User: The target is an AsnC/Lrp transcription regulator ligand binding domain-containing protein from Thermoprotei: MRARKMVKGYILVSTKPGKEYEVASEIMKIPFVSDVDVTYGLWDIVVRVEAPSLSDLDKIISNIRTLKFIEQTATLISQEMS

The starting binder is a nanobody: QVQLQESGGGLVQPGGSLRLSCAASGDTSSIDFEGWYRQSPGKQRELVATINIQGLKLHVYSVKGRFTISRENAKNAWYLQMNSLKPEDTGVYYCHAELSSGDDSWGQGTQVTVSS

Structure prediction before any mutation:
Amino acid sequence: MRARKMVKGYILVSTKPGKEYEVASEIMKIPFVSDVDVTYGLWDIVVRVEAPSLSDLDKIISNIRTLKFIEQTATLISQEMS
Amino acid sequence: QVQLQESGGGLVQPGGSLRLSCAASGDTSSIDFEGWYRQSPGKQRELVATINIQGLKLHVYSVKGRFTISRENAKNAWYLQMNSLKPEDTGVYYCHAELSSGDDSWGQGTQVTVSS
């Protein structure tokens, strides 16, 4: 079986103030999440994802948006596929 | 059912180190996520560190670089290595497991006191 080409993306998340680590710990439970970084600035969390398909990426985005304390999300898809 | 027991707490001077251990017993195959929480006097229990199924670790900012969560699946155990301890780290530390059912399991807690 040849290695699958993965969709690389970043999901930027803003949360209710003071809930960043609670939200980050829940994001870590989602399949295909490869890194979670809590940041300063306009966005509170940067989520790195490596998903087998755009459909799987959409599932990750949907799962994040259903978490408590989410205010906004934005998705960046890498031009480099792996 | 899963039962959790912490060990390794105690009294230590600022700058010192402790290693906490969590031993799990019972239906340990149902444990999906492992973590450490702490509770300081007069405050709510708060996350310290967690580790997911793939081994990705999250540490809260106040302990990053000083504390490290690790897991030893063969022993049904996970650990918190605490270095460069500060008085602010004083509190009761609880190990935590989230089960495949969605239920949480908690240890009884171990006291960590950082004082000169």

Where do they meet?

Model: On a target helix running through Tyr21, Met28 and Lys29, the loop after it, and a strand from Ser34 to Val38. The binder's CDR2 covers Met28, its framework meets Tyr21, and its CDR1 and CDR3 reach Lys29. Numbering is sequential along each chain, not by an antibody scheme. All structures and binding effects here are computed, not measured.

User: What happens with Thr50Val, Asn52Gly and Leu56Val in the binder?

Model: They are expected to hurt badly, leaving no reliable pose. All three original residues touch the target's Met28, and Asn52 also hydrogen-bonds to its backbone. Glycine cannot supply that side-chain bond, which may be the main cost.

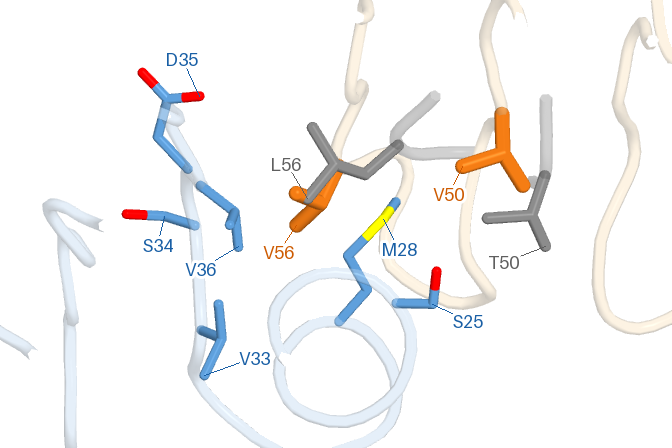
Leu56Val and Thr50Val near the target's Ser25, Met28 and Asp35, with old side chains gray, new ones orange and target residues blue. Dashes in these pictures mark polar contacts in a single prediction; the text goes by what most predictions agree on, which may be fewer bonds.

User: And Asp32Ile, Phe33Leu and Leu56Val?

Model: The predicted effect is positive, making this the best design so far. Ile32 gains a contact with the target's Lys29, whose long hydrocarbon stem can suit a nonpolar neighbor, and Leu33 keeps one. Val56 stays on Met28 but trades Asp35 for Ser34. Elsewhere, the binder's Leu47 gains the target's Tyr21, while Leu58 loses Ser25. No single edit can take the credit.

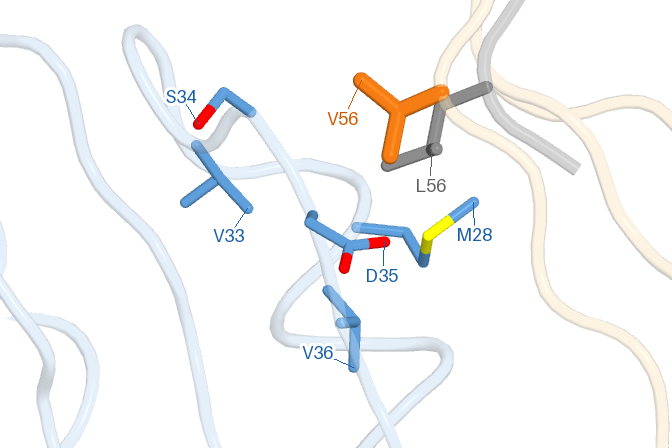
Leu56Val beside the target's Met28, Ser34 and Asp35.

User: What about adding Thr50Ile and Gln54Trp?

Model: This pair is predicted to improve binding, and both are kept. In CDR2, Thr50 only grazes the target's Ser25 and Met28, whereas Ile50 rests against both. Gln54 has no lasting contact, but Trp54 spreads over the target's Lys29, Ile30 and Pro31. The added nonpolar coverage probably explains the gain.

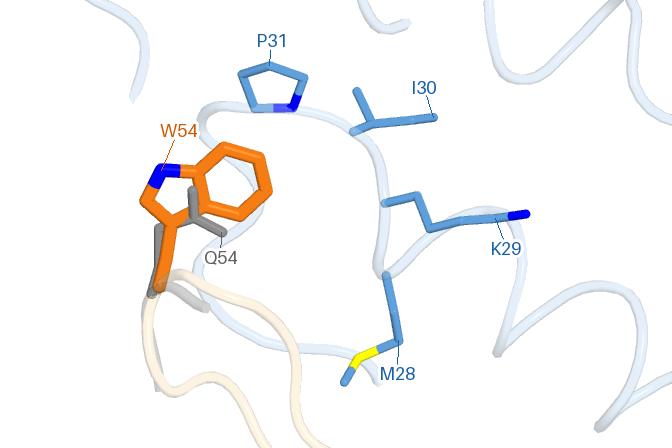
Gln54Trp beside the target's Lys29, Ile30 and Pro31.

User: How do Ile50Asn and Glu98Met fare?

Model: They come out far behind in the prediction. Asn50 gives up packing for a hydrogen bond to the target's Ser25. In CDR3, Met98 still touches the target's Lys29 but loses glutamate's salt bridge to it. Neither relief from the like charge of the target's Glu26 nor a new contact between the binder's Leu33 and Met28 appears to compensate.

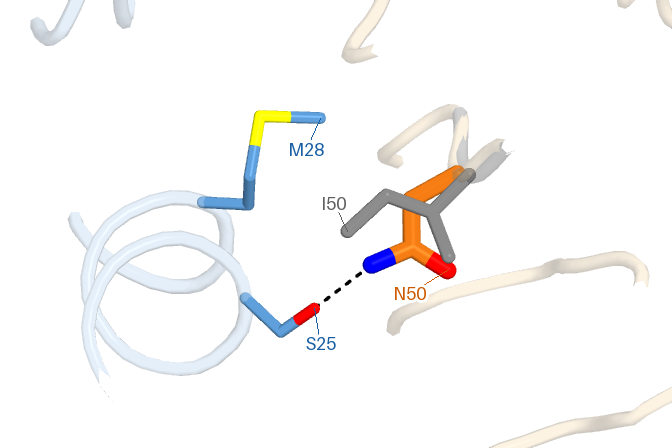
Ile50Asn beside the target's Ser25 and Met28.

User: What do Ile50Met, Asn52Leu and Glu98Gln do?

Model: The variant ranks much worse, with no dependable pose. Leucine cannot make Asn52's hydrogen bond to the target's Met28 backbone, and neutral glutamine cannot form a salt bridge with Lys29. Either loss could matter, as could the more flexible side chain at 50.

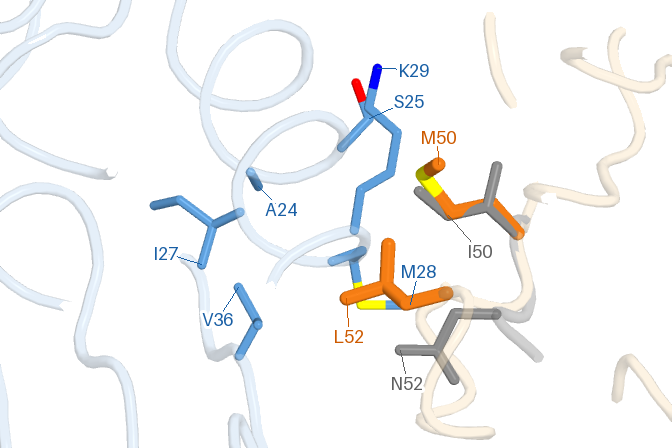
Ile50Met and Asn52Leu, overlaid on the earlier design's pose, near the target's Ser25, Met28 and Lys29.

User: What about Ser30Asn, Glu34Tyr and Ser100Thr?

Model: These are expected to help, and all three join the best design so far. None of these CDR1 and CDR3 positions touches the target steadily before or after, so contacts do not explain the gain.

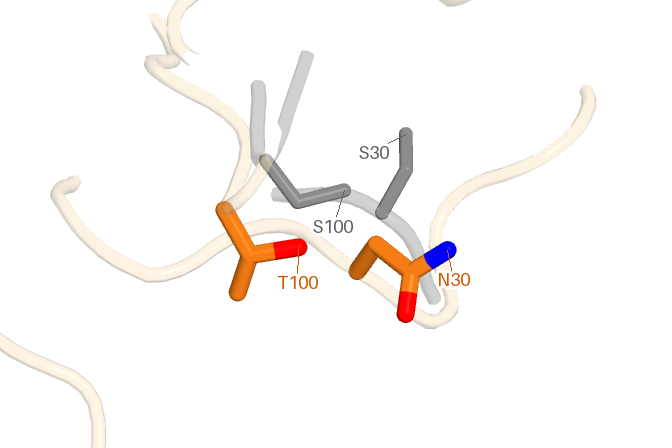
Ser30Asn and Ser100Thr, with no target residue near enough to draw.

User: And Leu33Tyr, Ile51Val and Glu98Leu?

Model: The predicted effect is strongly negative, and the placement becomes uncertain. Leu33 sits against the target's Met28 and Lys29, where tyrosine may fit poorly, while Leu98 removes the charge pairing with Lys29. Ile51, in CDR2, only brushes Met28.

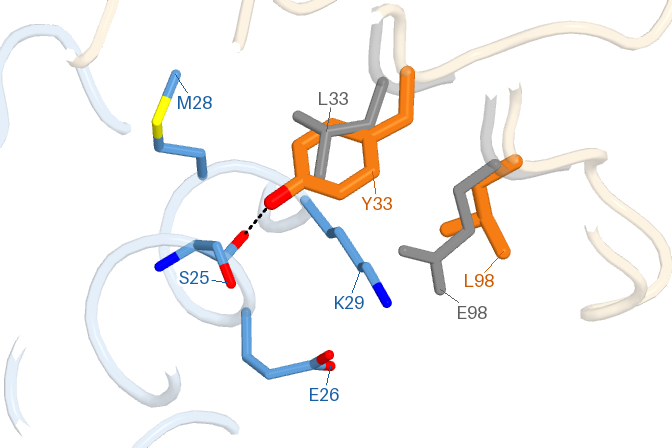
Leu33Tyr and Glu98Leu near the target's Glu26, Met28 and Lys29.

User: How about Ile50Leu, Leu58Phe and Glu98Arg?

Model: This variant ranks worse than the best design so far. Leu50 keeps the same partners, and Phe58 adds the target's Val36 and Val38 to leucine's Tyr21, Ala24 and Met28. Arg98 forms a salt bridge with the target's Glu26 but puts a positive charge beside Lys29. Pairing with Lys29 may be worth more, though the edits are not separated.

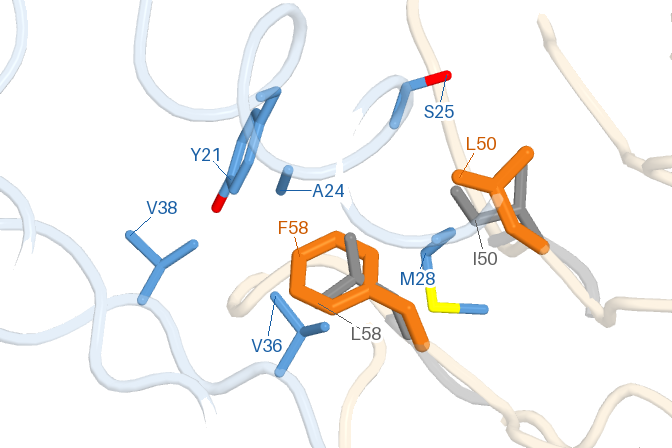
Leu58Phe and Ile50Leu among the target's Tyr21, Ser25, Met28, Val36 and Val38.

User: What comes of Ile32Leu and Trp54Phe?

Model: They are predicted to impair binding. Leu32 still meets the target's Lys29, but Phe54 only skims Pro31, where tryptophan covers Lys29 through Pro31. The smaller ring probably cannot span that stretch.

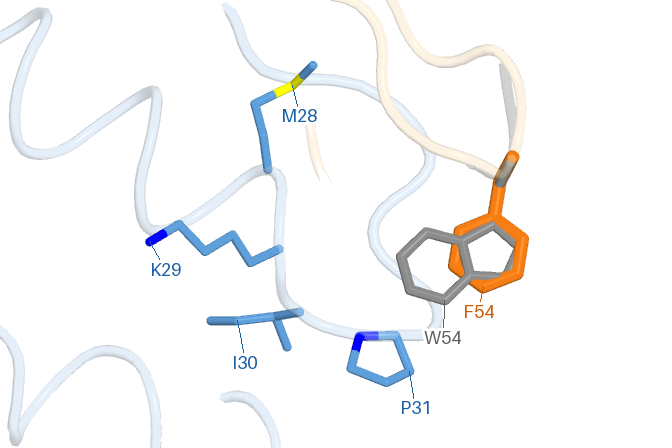
Trp54Phe beside the target's Lys29, Ile30 and Pro31.

User: And Ile32Trp with Leu58Val?

Model: The prediction puts them far behind. Trp32 retains the target's Lys29 without gaining a partner, while Val58 keeps Tyr21 and Met28 but swaps Ala24 for Val36. Valine may fill this nonpolar patch less well, or tryptophan may be too bulky at 32.

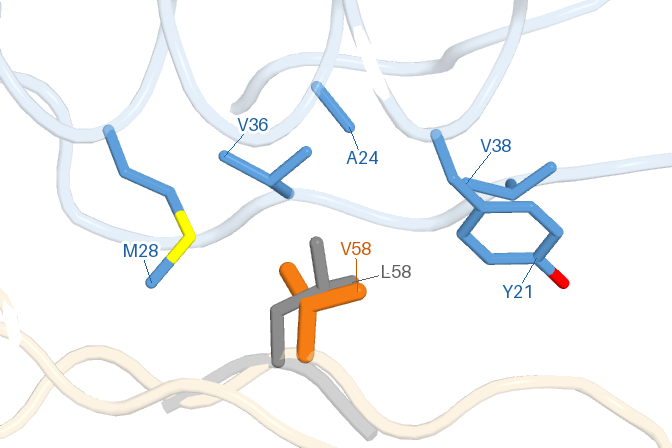
Leu58Val near the target's Tyr21, Ala24, Met28 and Val36.

User: What about Ile51Thr, Leu58Ser and Glu98Asp?

Model: They are expected to hurt greatly, and no convincing pose emerges. Small, polar serine is a poor substitute for leucine against the target's Tyr21, Ala24 and Met28. Aspartate keeps the charge at 98 but may fall short of Lys29, and Thr51 changes a position with little direct contact.

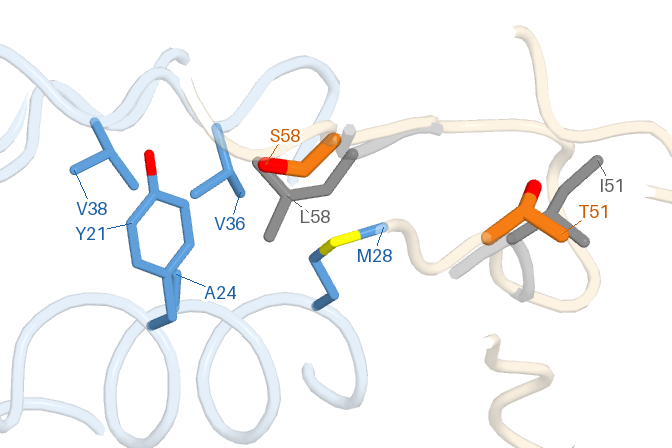
Leu58Ser and Ile51Thr near the target's Tyr21, Ala24 and Met28.

User: How do Val56Met and Lys57Leu compare?

Model: The pair ranks worse. Met56 adds the target's Val33, Asp35 and Val36 to valine's Met28 and Ser34, while position 57 remains at the fringe of Met28. The contacts do not account for the decline, and touching more residues need not mean a better fit.

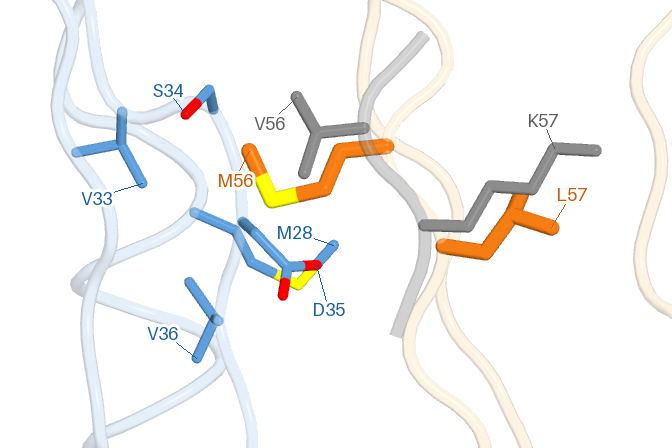
Val56Met and Lys57Leu near the target's Met28 and Val33 through Val36.

User: And Leu33Asn with Leu58Ala?

Model: The predicted effect is large and negative, without a trustworthy pose. Both leucines lie against the target's Met28, one also reaching Lys29 and the other Tyr21 and Ala24. Making one polar and shortening the other probably strips too much nonpolar cover from the helix.

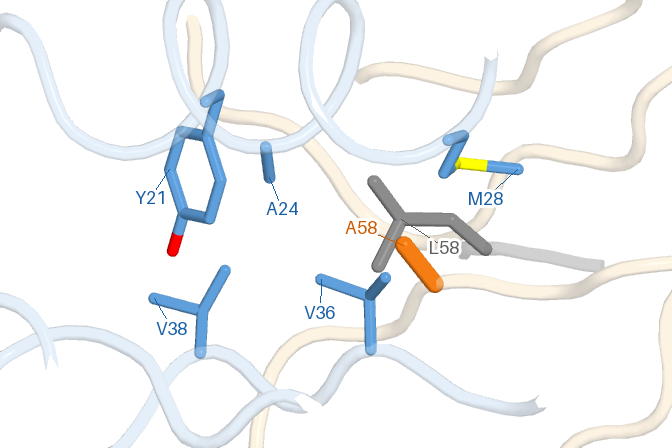
Leu58Ala near the target's Tyr21, Ala24 and Met28.

User: What happens with Ile51Val, Val56Thr and Glu98Arg?

Model: Binding is predicted to be severely impaired, and the pose is unresolved. Threonine puts a hydroxyl where valine meets the target's Met28, and arginine reverses the charge facing Lys29. The earlier Arg98 variant retains a pose, so the accompanying edits probably matter too.

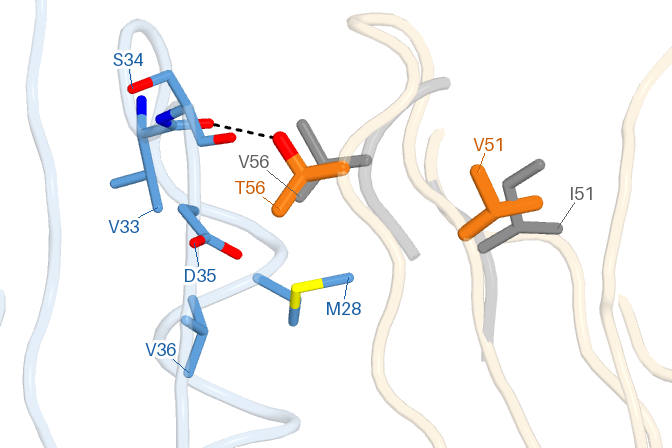
Val56Thr and Ile51Val near the target's Met28 and Ser34.

User: How about Val56Glu and Leu58Val?

Model: This comes out far behind in the prediction, with no credible placement. Glu56 would bring a negative charge near the target's nonpolar Met28 and acidic Asp35, while Val58 shortens the side chain facing Tyr21 and Ala24. Both could contribute.

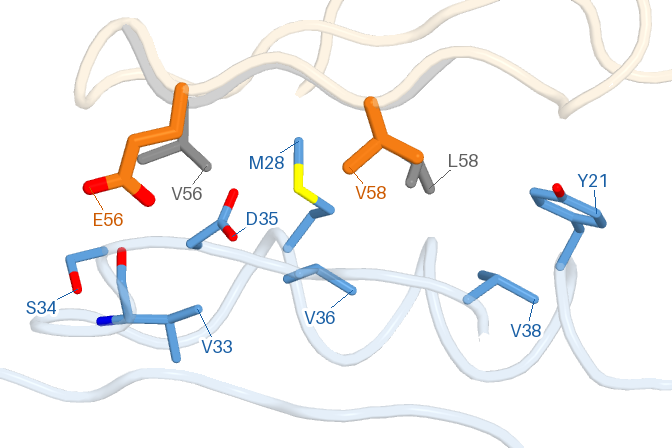
Val56Glu and Leu58Val, overlaid on the earlier design's pose, near the target's Tyr21, Met28 and Asp35.

User: And Ile50Ser with Val56Leu?

Model: The predicted effect is roughly neutral, so the best design so far stays. Ser50 loses the target's Ser25 and hardly reaches Met28, while Leu56 adds Val33 and Asp35 to Met28 and Ser34. The changes may offset each other, or neither may matter much. Either way, position 50 can accept a small polar residue in this combination.

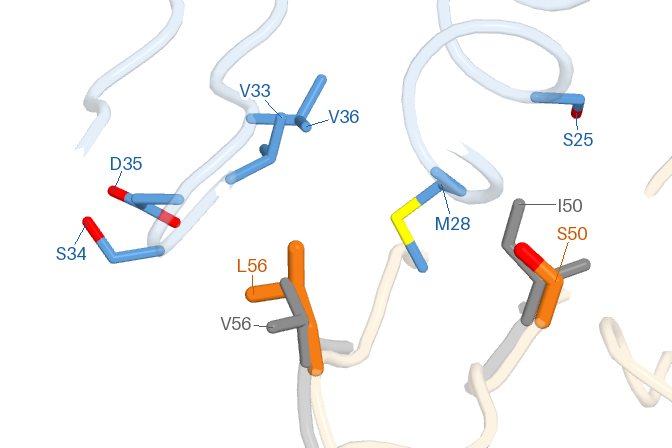
Val56Leu and Ile50Ser near the target's Ser25, Met28, Val33 and Asp35.

User: What do Trp54Met and Leu58Tyr do?

Model: They rank much worse and yield no reliable pose. Methionine lacks the broad ring that covers the target's Lys29 through Pro31, and tyrosine brings bulk and a hydroxyl to the nonpolar patch around Ala24 and Met28. Either could disturb the fit.

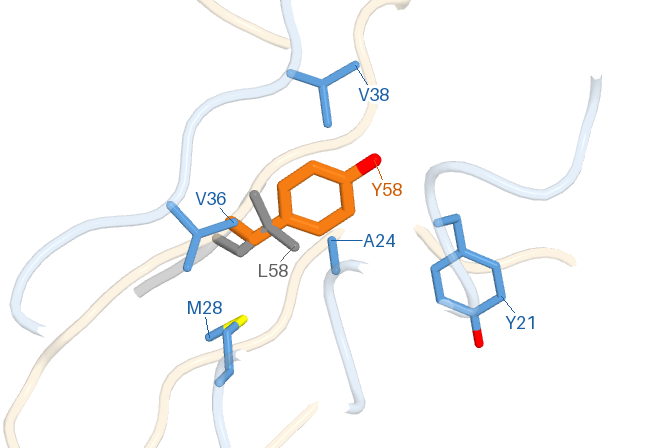
Leu58Tyr near the target's Tyr21, Ala24, Met28 and Val38.

User: What about Leu33Phe, Ile51Leu and Leu58Ser?

Model: These are expected to hurt badly, leaving the placement in doubt. Phe33 touches the target's Lys29 in the starting design, and position 51 has little contact to lose. That makes losing Leu58's packing against the target's Tyr21, Ala24 and Met28 the likeliest cause.

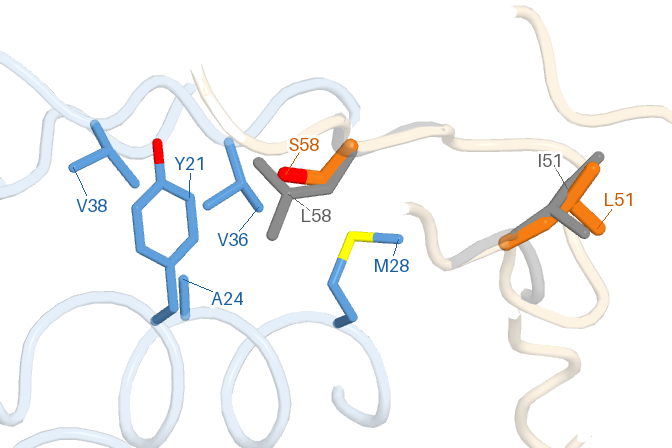
Leu58Ser and Ile51Leu, overlaid on the earlier design's pose, near the target's Tyr21, Ala24 and Met28.

User: And Leu33Ser with Val56Leu?

Model: The predicted effect is sharply negative. Ser33 loses both the target's Met28 and Lys29, Leu56 trades Ser34 for Asp35, and the binder's Trp54 slips off Ile30 and Pro31. Since Leu56 also appears in the neutral variant, Ser33 is the stronger suspect. Leu33 may help hold the neighboring contacts in place.

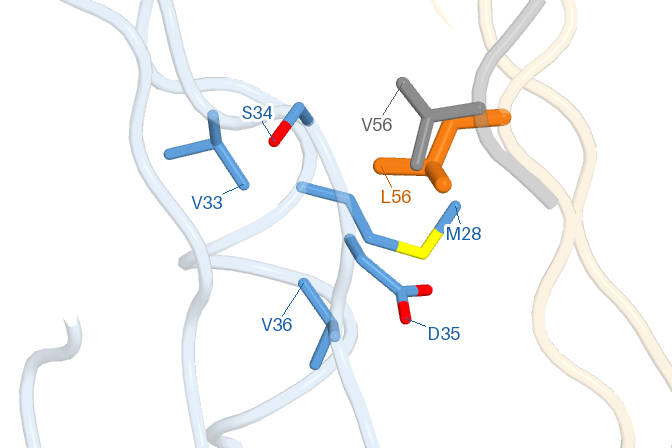
Val56Leu beside the target's Met28, Ser34 and Asp35.

User: Which design is best overall?

Model: The one carrying Ser30Asn, Asp32Ile, Phe33Leu, Glu34Tyr, Thr50Ile, Gln54Trp, Leu56Val and Ser100Thr. It ranks far better than the start and has a confidently predicted interface: QVQLQESGGGLVQPGGSLRLSCAASGDTSNIILYGWYRQSPGKQRELVAIINIWGVKLHVYSVKGRFTISRENAKNAWYLQMNSLKPEDTGVYYCHAELTSGDDSWGQGTQVTVSS

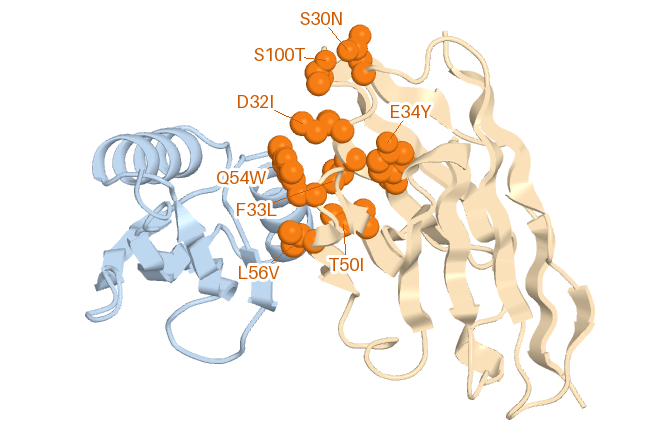
The final complex, with the target pale blue, the binder pale orange and side chains that differ from the start as orange spheres.

User: What does this target want from a binder?

Model: The predictions favor nonpolar cover around the target's Met28 and the stem of Lys29, secured by a few polar bonds. On the binder, that means Ile32 and Leu33 against Lys29, Trp54 reaching across to Pro31, and Leu58 against Tyr21, Ala24 and Met28. Ile50 and Val56 complete the cover, though serine and leucine together do about as well there.

The favored polar contacts are Asn52's hydrogen bond to the target's Met28 backbone and Glu98's salt bridge with Lys29. In the framework, Leu47, Val60 and Tyr61 hold the target's Tyr21 and Lys64 pairs with its Asp37, although no variant tests them.

The predictions argue against replacing the binder's Asn52, Leu58 or Glu98, shrinking Trp54, or putting polar side chains at 33 or 56. Because edits always come in groups, these are patterns across variants rather than isolated effects.